# Editing a nanobody against a DUF493 family protein

Target, a DUF493 family protein from *Apibacter muscae*: MSNNEINSKDINNKNSEEFYDKLKIQLDESNTLPGKYMFKFIVPTESSKIAKIQKIFEFASPTFSMRDSKNNKYTSISVNIYAVDSTSIINYYKEVSLIEGVMML

Starting nanobody, numbered sequentially along the chain: DVQLVESGGGLVQPGGSLRLSCAASESIATVLAMAWYRQGPGEQRELVAVIDGLLKTKYADSVKGRFTISRDNAKNMVYLLMSNLRPEDTAVYYCNRYDKDPWGQGTQVTVSS

Predicted structure:
């Protein structure tokens, strides 16, 4: 790995952990959990990536809603689950974030 | 509601550059996605760029390679660096929490020789 790639990954890792830590605190302070939670993602419109999201949530009793972009390059996916705690929500974000090209909304 | 104030627009010649700024009234540290949109005369508002909480970005094909979105959560700022501007980029530019009310007033960018 090049020095530039190493530095970039270190900065991104610190930023992502800071983001997740702050989000967890916000979720805990909201006092809405356990309860309903909706995830929104955008992914490239590829069946394999859509299937990965479905697999990640398969045991969470999810309700999916999907829409393709007007040029069919991207799919917007909403996932509604009953979330037991903030840790489970963060873990789902982390798993989905590994899918190439995914964005969290 | 988070209020968003866009600035940095102006008149620029083709090939020029501008940096747009978006100031948020509240913390954006946990806001999952921030975006820039634009609306030309008589046109619908269109998405230009998106940045998520992990700093991943996505661009409209028409601006890819020329525009760069960024966010500074510590300053509650979102930016759009526009390079190699063309007359087709002329529009009012808006910052938003990915298509959520309320919208700001926008900032006018005019690219004209």
């Amino acid at each position: 790995m090049s020095n530039n790639e190493i530095n970039s990954k270190d900065i991104n890792n610190k930023n992502s952990e800071e983001f997740y830590d702050k989000l967890k605190i916000q979720l805990d302070e909201s006092n809405t959990l356990p309860g309903k939670y909706m995830f929104k993602f955008i992914v490239p419109t590829e069946s394999s990536k859509i299937a990965k999201i479905q697999k990640i949530f398969e045991f969470a009793s999810p309700t999916f809603s999907m829409r393709d972009s007007k040029n069919n390059k991207y799919t917007s996916i909403s996932v509604n689950i009953y979330a037991v705690d903030s840790t489970s929500i963060i873990n789902y974000y982390k798993e989905v974030s590994l899918i190439e090209g995914v964005m969290m909304l | 509601d988070v209020q968003l104030v866009e600035s940095g627009g102006g008149l620029v010649q083709p090939g020029g550059s501008l940096r747009l700024s978006c100031a948020a009234s509240e913390s954006i540290a946990t806001v999952l996605a921030m975006a820039w949109y634009r609306q030309g005369p008589g046109e619908q508002r269109e998405l230009v760029a998106v940045i998520d909480g992990l700093l991943k970005t996505k661009y409209a094909d028409s601006v890819k390679g020329r525009f760069t979105i960024s966010r500074d959560n510590a300053k509650n700022m979102v930016y759009l660096l526009m390079s190699n501007l063309r007359p087709e980029d002329t529009a009012v530019y808006y910052c938003n929490r990915y298509d959520k009310d309320p919208w700001g007033q926008g900032t006018q960018v005019t690219v004209s020789s």

All structures and effects on binding here were computational predictions, not measurements.

## Trial 1: D52→Q

In CDR2, D52 lay against target M103 and hydrogen-bonded to the backbone of target M104. With glutamine there, the modelled interface deteriorated sharply, and no reliable pose emerged. The longer side chain may have overshot that backbone. The starting design remained the running best.

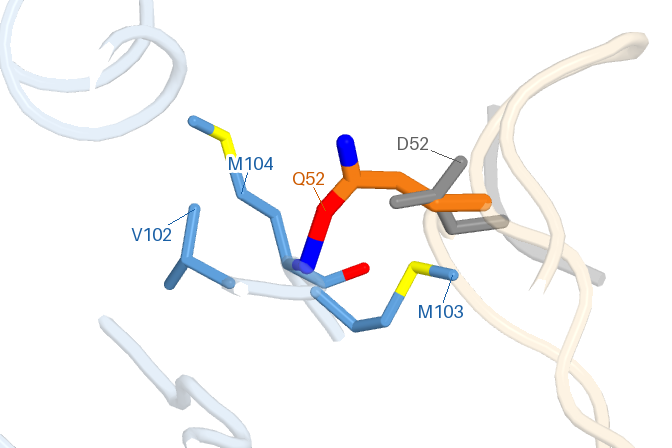
Binder D52→Q beside target V102, M103 and M104, with the old side chain gray, the new one orange and target residues blue. Here and below, any dashes link polar atoms that lie close in one sampled model; the description keeps to bonds found in a majority of the models.

## Trial 2: A29→L/Y98→F

A29 in CDR1 grazed target F19 and K22, while Y98 in CDR3 rested on target I42 and L105. The modelled interface deteriorated, and the pair was dropped. With the pose uncertain, added bulk at 29 could not be separated from the lost hydroxyl at 98.

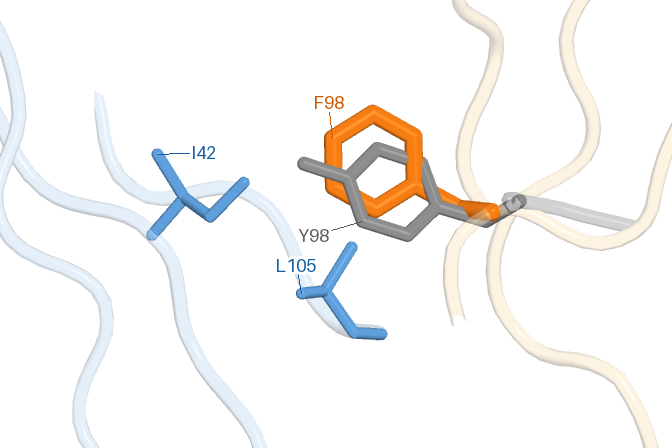
Binder Y98→F near target I42 and L105.

## Trial 3: A33→G/K58→T/Y98→M

A33 in CDR1 contacted target L105, K58 in CDR2 met target Y74 and M103, and Y98 covered target I42 and L105. These edits made the modelled interface deteriorate and were discarded. No dependable pose formed, perhaps because all three trimmed side chains that covered hydrophobic surface.

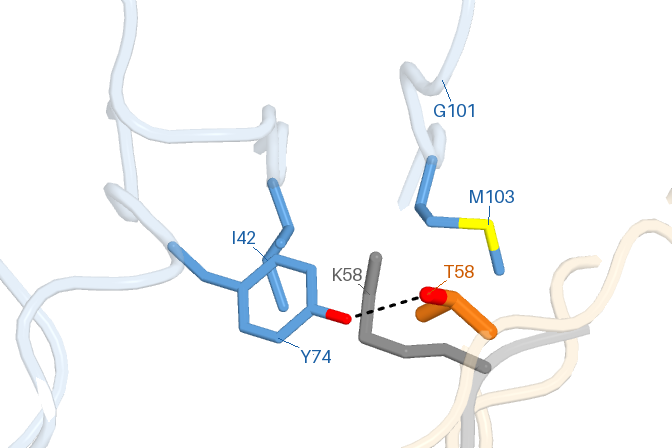
Binder K58→T near target I42, Y74, G101 and M103.

## Trial 4: T30→Y

T30 in CDR1 sat against K22, L23 and Q26 of a target helix, hydrogen-bonding to Q26. The modelled interface improved, making this the running best. Y30 kept contact with K22 and Q26 without the hydrogen bond, and binder A29 now packed against target K22. Replacing threonine may have let the loop settle better along the helix.

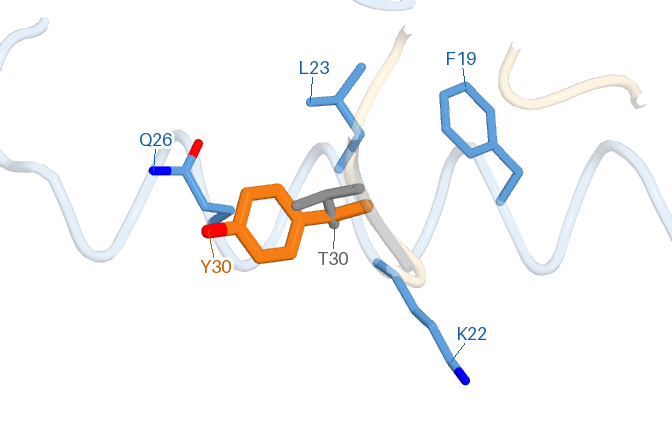
Binder T30→Y near target F19, K22, L23 and Q26.

## Trial 5: Y30→G/K56→R/K58→I

Y30 leaned on target K22 and Q26. In CDR2, K56 hydrogen-bonded to the backbone of target S97 and V102, and K58 lay across target I42, Y74 and M103. Together the edits improved the modelled interface, and all were carried forward.

G30 only brushed the helix, while binder L32 gained contact with target L23. R56 and I58 kept their predecessors' partners. Arginine offers backbone carbonyls more hydrogen-bond donors, and isoleucine plausibly suited the hydrophobic patch better than lysine, but no edit could be credited alone.

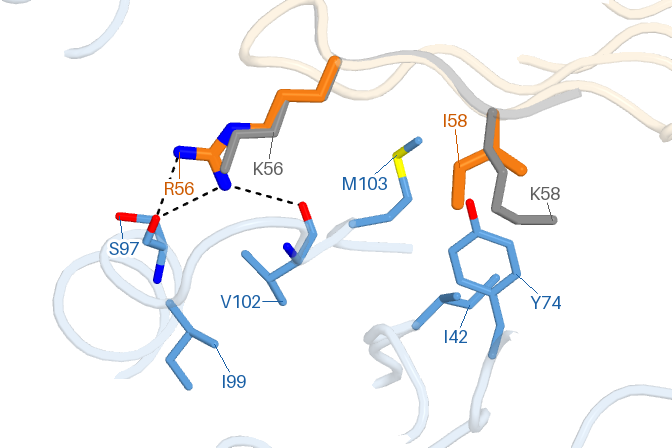
Binder K56→R/K58→I near target I42, Y74, S97, I99, V102 and M103.

## Trial 6: G53→Y/Y98→I

G53 in CDR2 skimmed target F19, and Y98 rested on target L105. A large deterioration of the modelled interface followed, leaving the running best unchanged.

Y53 reached target S16, F19 and M104, I98 still met L105, and binder D99 gained a salt bridge to target K40. However, binder D52 lost its hydrogen bond to M104, and binder L32 and L54 shifted their contacts. The new ring may have displaced its neighbours, though the edit at 98 could also have contributed.

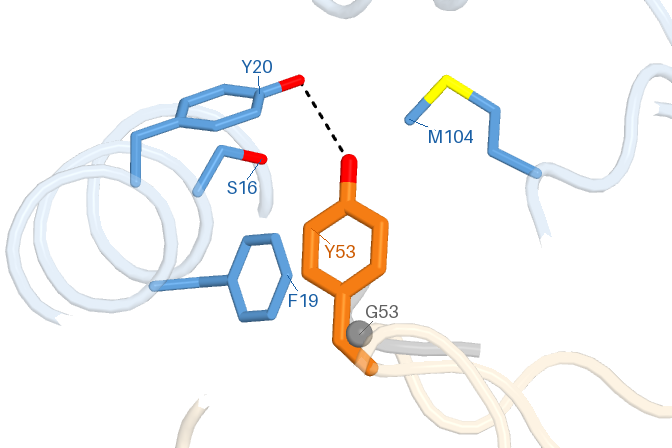
Binder G53→Y near target S16, F19, Y20 and M104.

## Trial 7: S27→G/D52→T/I58→F

S27 in CDR1 lightly touched target Q26. D52 held the target's M104 backbone, and I58 covered target I42, Y74 and M103. The modelled interface deteriorated severely, so none of the edits stayed. Branching at 52 or bulk at 58 might have disturbed the fit around M103, but no trustworthy pose was available to check.

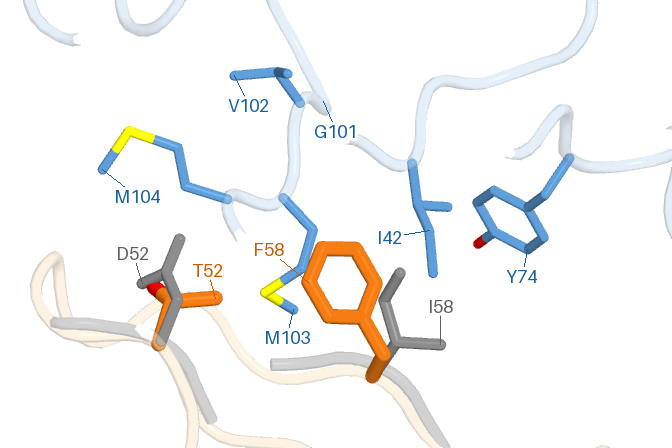
Binder I58→F/D52→T laid onto the earlier pose, near target I42, Y74 and G101 to M104.

## Trial 8: S27→T/G53→L/T57→D

S27, G53 and CDR2 residue T57 had only glancing contact with target Q26, F19 and M103, respectively. The set was rejected after the modelled interface deteriorated greatly. T27 and D57 stayed peripheral, while L53 packed against target F19, Y20 and M104. These added contacts did not explain the loss; loop strain or the new charge were possibilities.

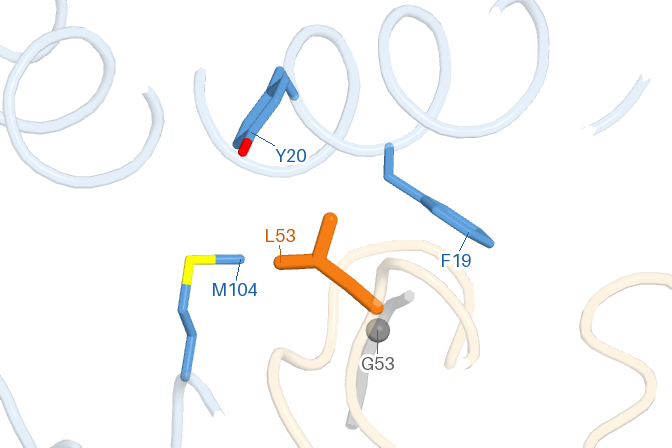
Binder G53→L near target F19, Y20 and M104.

## Trial 9: D52→N/D101→T

D52 contacted target M103 and the M104 backbone, whereas D101 in CDR3 had no stable partner on the target. Here the modelled interface improved, and the variant became the running best.

N52 preserved the packing and hydrogen bond, and T101 remained unengaged. Binder L54 gained target F19, and binder D99 formed a salt bridge with target K40. Binder I58 lost target Y74, and framework D61 lost its salt bridge to target K73. Asparagine keeps aspartate's reach without its charge, which may have suited the hydrophobic surroundings, although the two edits were never separated.

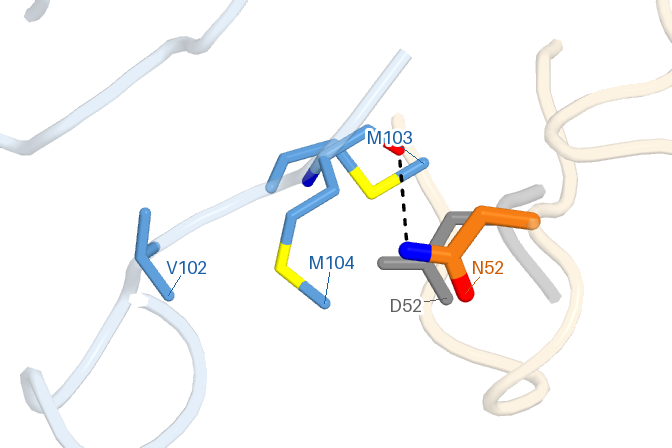
Binder D52→N near target V102, M103 and M104.

## Trial 10: G30→Q/L55→G/Y98→W

G30 brushed target F19, K22, L23 and Q26, L55 in CDR2 grazed target N15, and Y98 lay on target L105. The modelled interface deteriorated heavily, and the running best stood. The pose was unresolved, leaving crowding by tryptophan or altered loop shapes as conjectures.

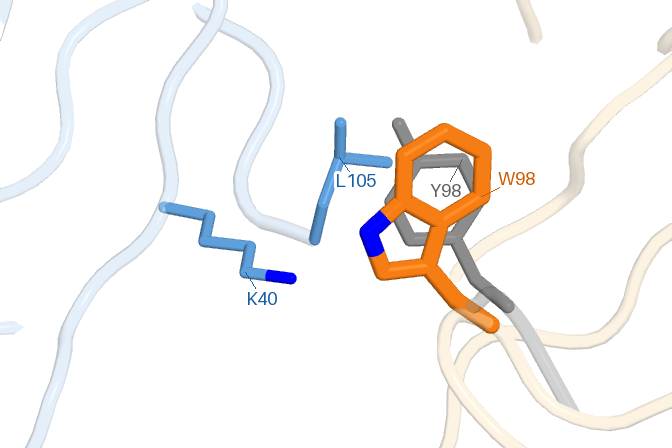
Binder Y98→W laid onto the earlier pose, near target K40 and L105.

## Trial 11: A33→V/Y98→V

Both A33 and Y98 contacted L105, the target's last residue. With two valines, the modelled interface deteriorated steeply, and neither was kept. V33 still touched L105, but V98 had no consistent target contact. Valine was probably too short to replace the ring, and extra bulk at 33 may have added to the cost.

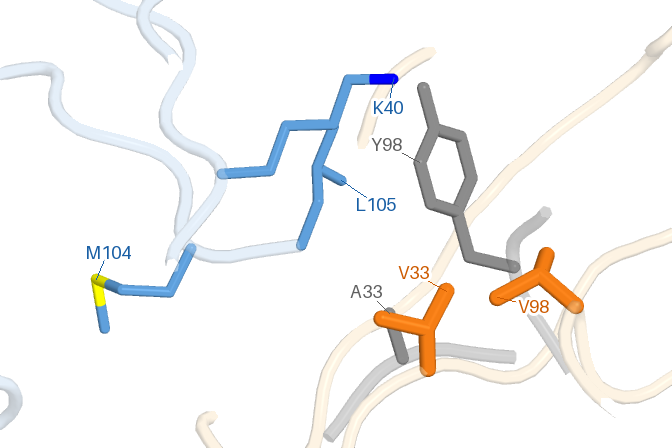
Binder A33→V/Y98→V near target K40, M104 and L105.

## Trial 12: G30→S/L32→F/I58→T

G30 skirted the target helix, L32 in CDR1 nestled among target F19, Y93 and L105, and I58 covered target I42 and M103. This combination caused a major deterioration of the modelled interface and was set aside. No clear pose remained. Phenylalanine may have overfilled the leucine's site, or threonine supplied too little hydrophobic surface.

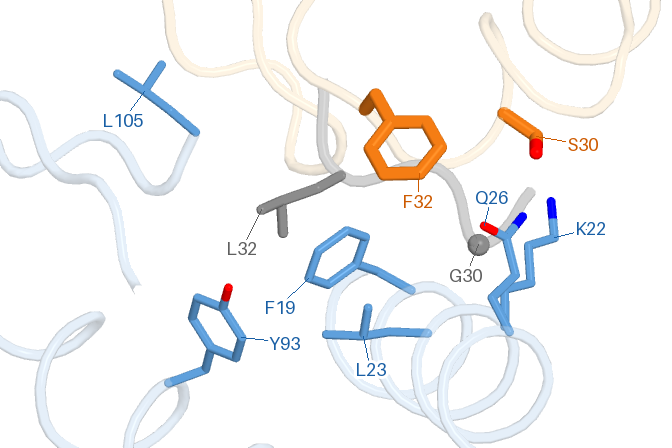
Binder L32→F/G30→S near target F19, K22, L23, Q26, Y93 and L105.

## Trial 13: G30→T

G30 made only faint contact with target F19, K22, L23 and Q26. Restoring the original threonine made the modelled interface deteriorate sharply, so glycine stayed.

T30 packed against K22 and Q26 and regained the Q26 hydrogen bond, and the salt bridge from binder D61 to target K73 returned. Yet binder A29 lost its packing on K22. Since both tyrosine and glycine had outperformed threonine, its β-branched shape, rather than its size, may have hindered the loop.

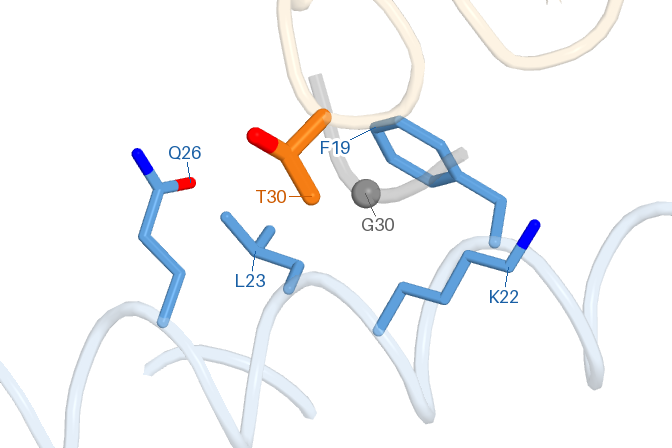
Binder G30→T near target F19, K22, L23 and Q26.

## Trial 14: A29→Q/V50→Q/I58→L

A29 rested on target K22. V50 in CDR2 and I58 both met target M103, with I58 also reaching target I42. The modelled interface deteriorated drastically, and the edits were abandoned. A polar amide at 50 may have been a poor partner for methionine, but without a credible pose the cause stayed open.

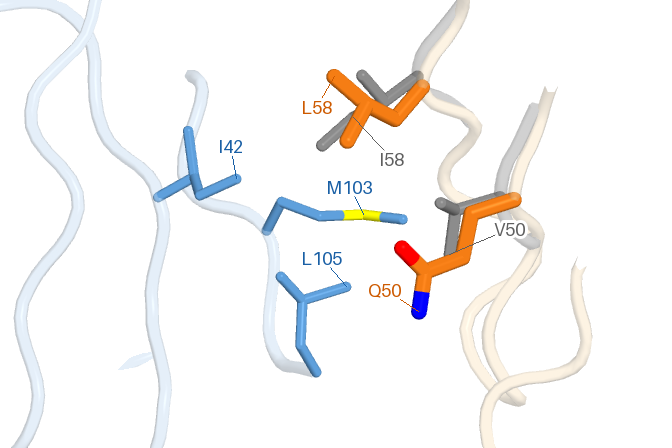
Binder I58→L/V50→Q laid onto the earlier pose, near target I42, M103 and L105.

## Trial 15: N52→E/G53→F

N52 packed against target M103 and bonded to the M104 backbone, while G53 skimmed target N15 and F19. Again the modelled interface deteriorated greatly, with no convincing pose and no change of running best. Glutamate, like glutamine earlier, may have been too long at 52, though F53 confounded the comparison.

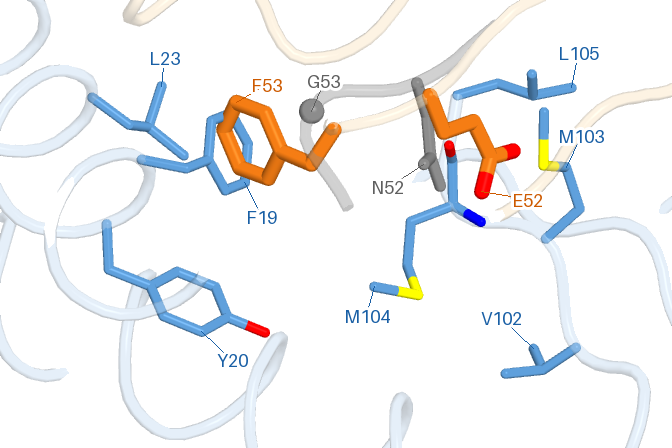
Binder N52→E/G53→F laid onto the earlier pose, near target F19, Y20, L23 and V102 to L105.

## Trial 16: G30→T/G53→F

Both glycines lightly touched the target, G30 around F19 to Q26 and G53 at N15 and F19. The modelled interface deteriorated, and both glycines were retained.

T30 again hydrogen-bonded to target Q26 as binder A29 lost target K22. F53 packed against target F19, Y20 and M104, while binder L54 lost F19 and Y20, suggesting that the ring took over its neighbour's place. The decline was smaller than with G30→T alone, so F53 was not evidently harmful in this background.

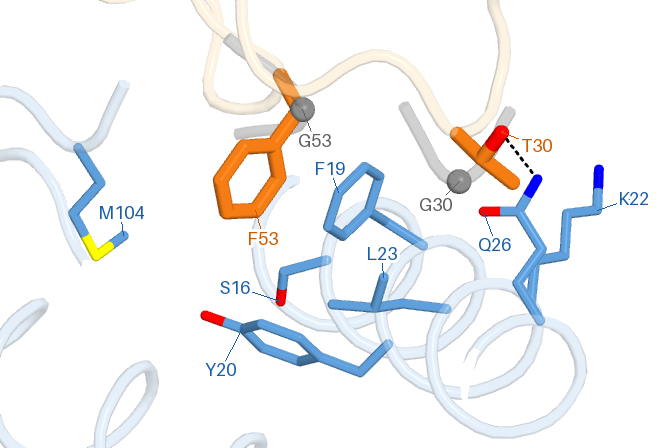
Binder G30→T/G53→F near target S16, F19, Y20, K22, L23, Q26 and M104.

## The overall best design

The trial 9 variant, carrying T30→G/D52→N/K56→R/K58→I/D101→T, finished as the best. Its modelled interface was confidently placed and greatly improved over the start.

Final sequence: DVQLVESGGGLVQPGGSLRLSCAASESIAGVLAMAWYRQGPGEQRELVAVINGLLRTIYADSVKGRFTISRDNAKNMVYLLMSNLRPEDTAVYYCNRYDKTPWGQGTQVTVSS

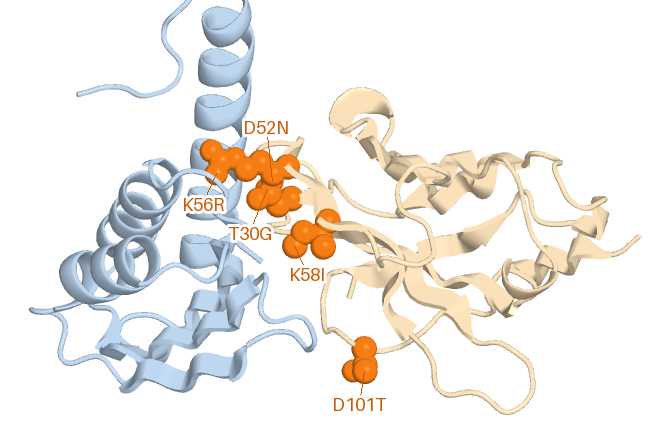
The final complex, with the target pale blue, the binder pale orange and side chains differing from the start as orange spheres.

## What this target wants from a binder

The predictions favored compact hydrophobic side chains around the target's C-terminal residues and nearby helices. Binder L32 met target F19, Y93 and L105, and binder L54 met target S16, F19, Y20 and M104. Binder V50 and I58 covered target M103, with I58 extending to I42. Small A33 and aromatic Y98 shared target L105, and binder A29 rested on target K22.

The favored polar contacts were a short side chain at 52 bonding to the target's M104 backbone, a long basic one at 56 reaching the backbone of target S97 and V102, and binder D99 pairing with target K40.

The predictions argued most directly against glutamine at 52 and threonine at 30, where glycine served well. Replacing Y98 or enlarging G53 never beat the running best, although those edits always came with others. Additional contacts alone did not ensure better predicted binding.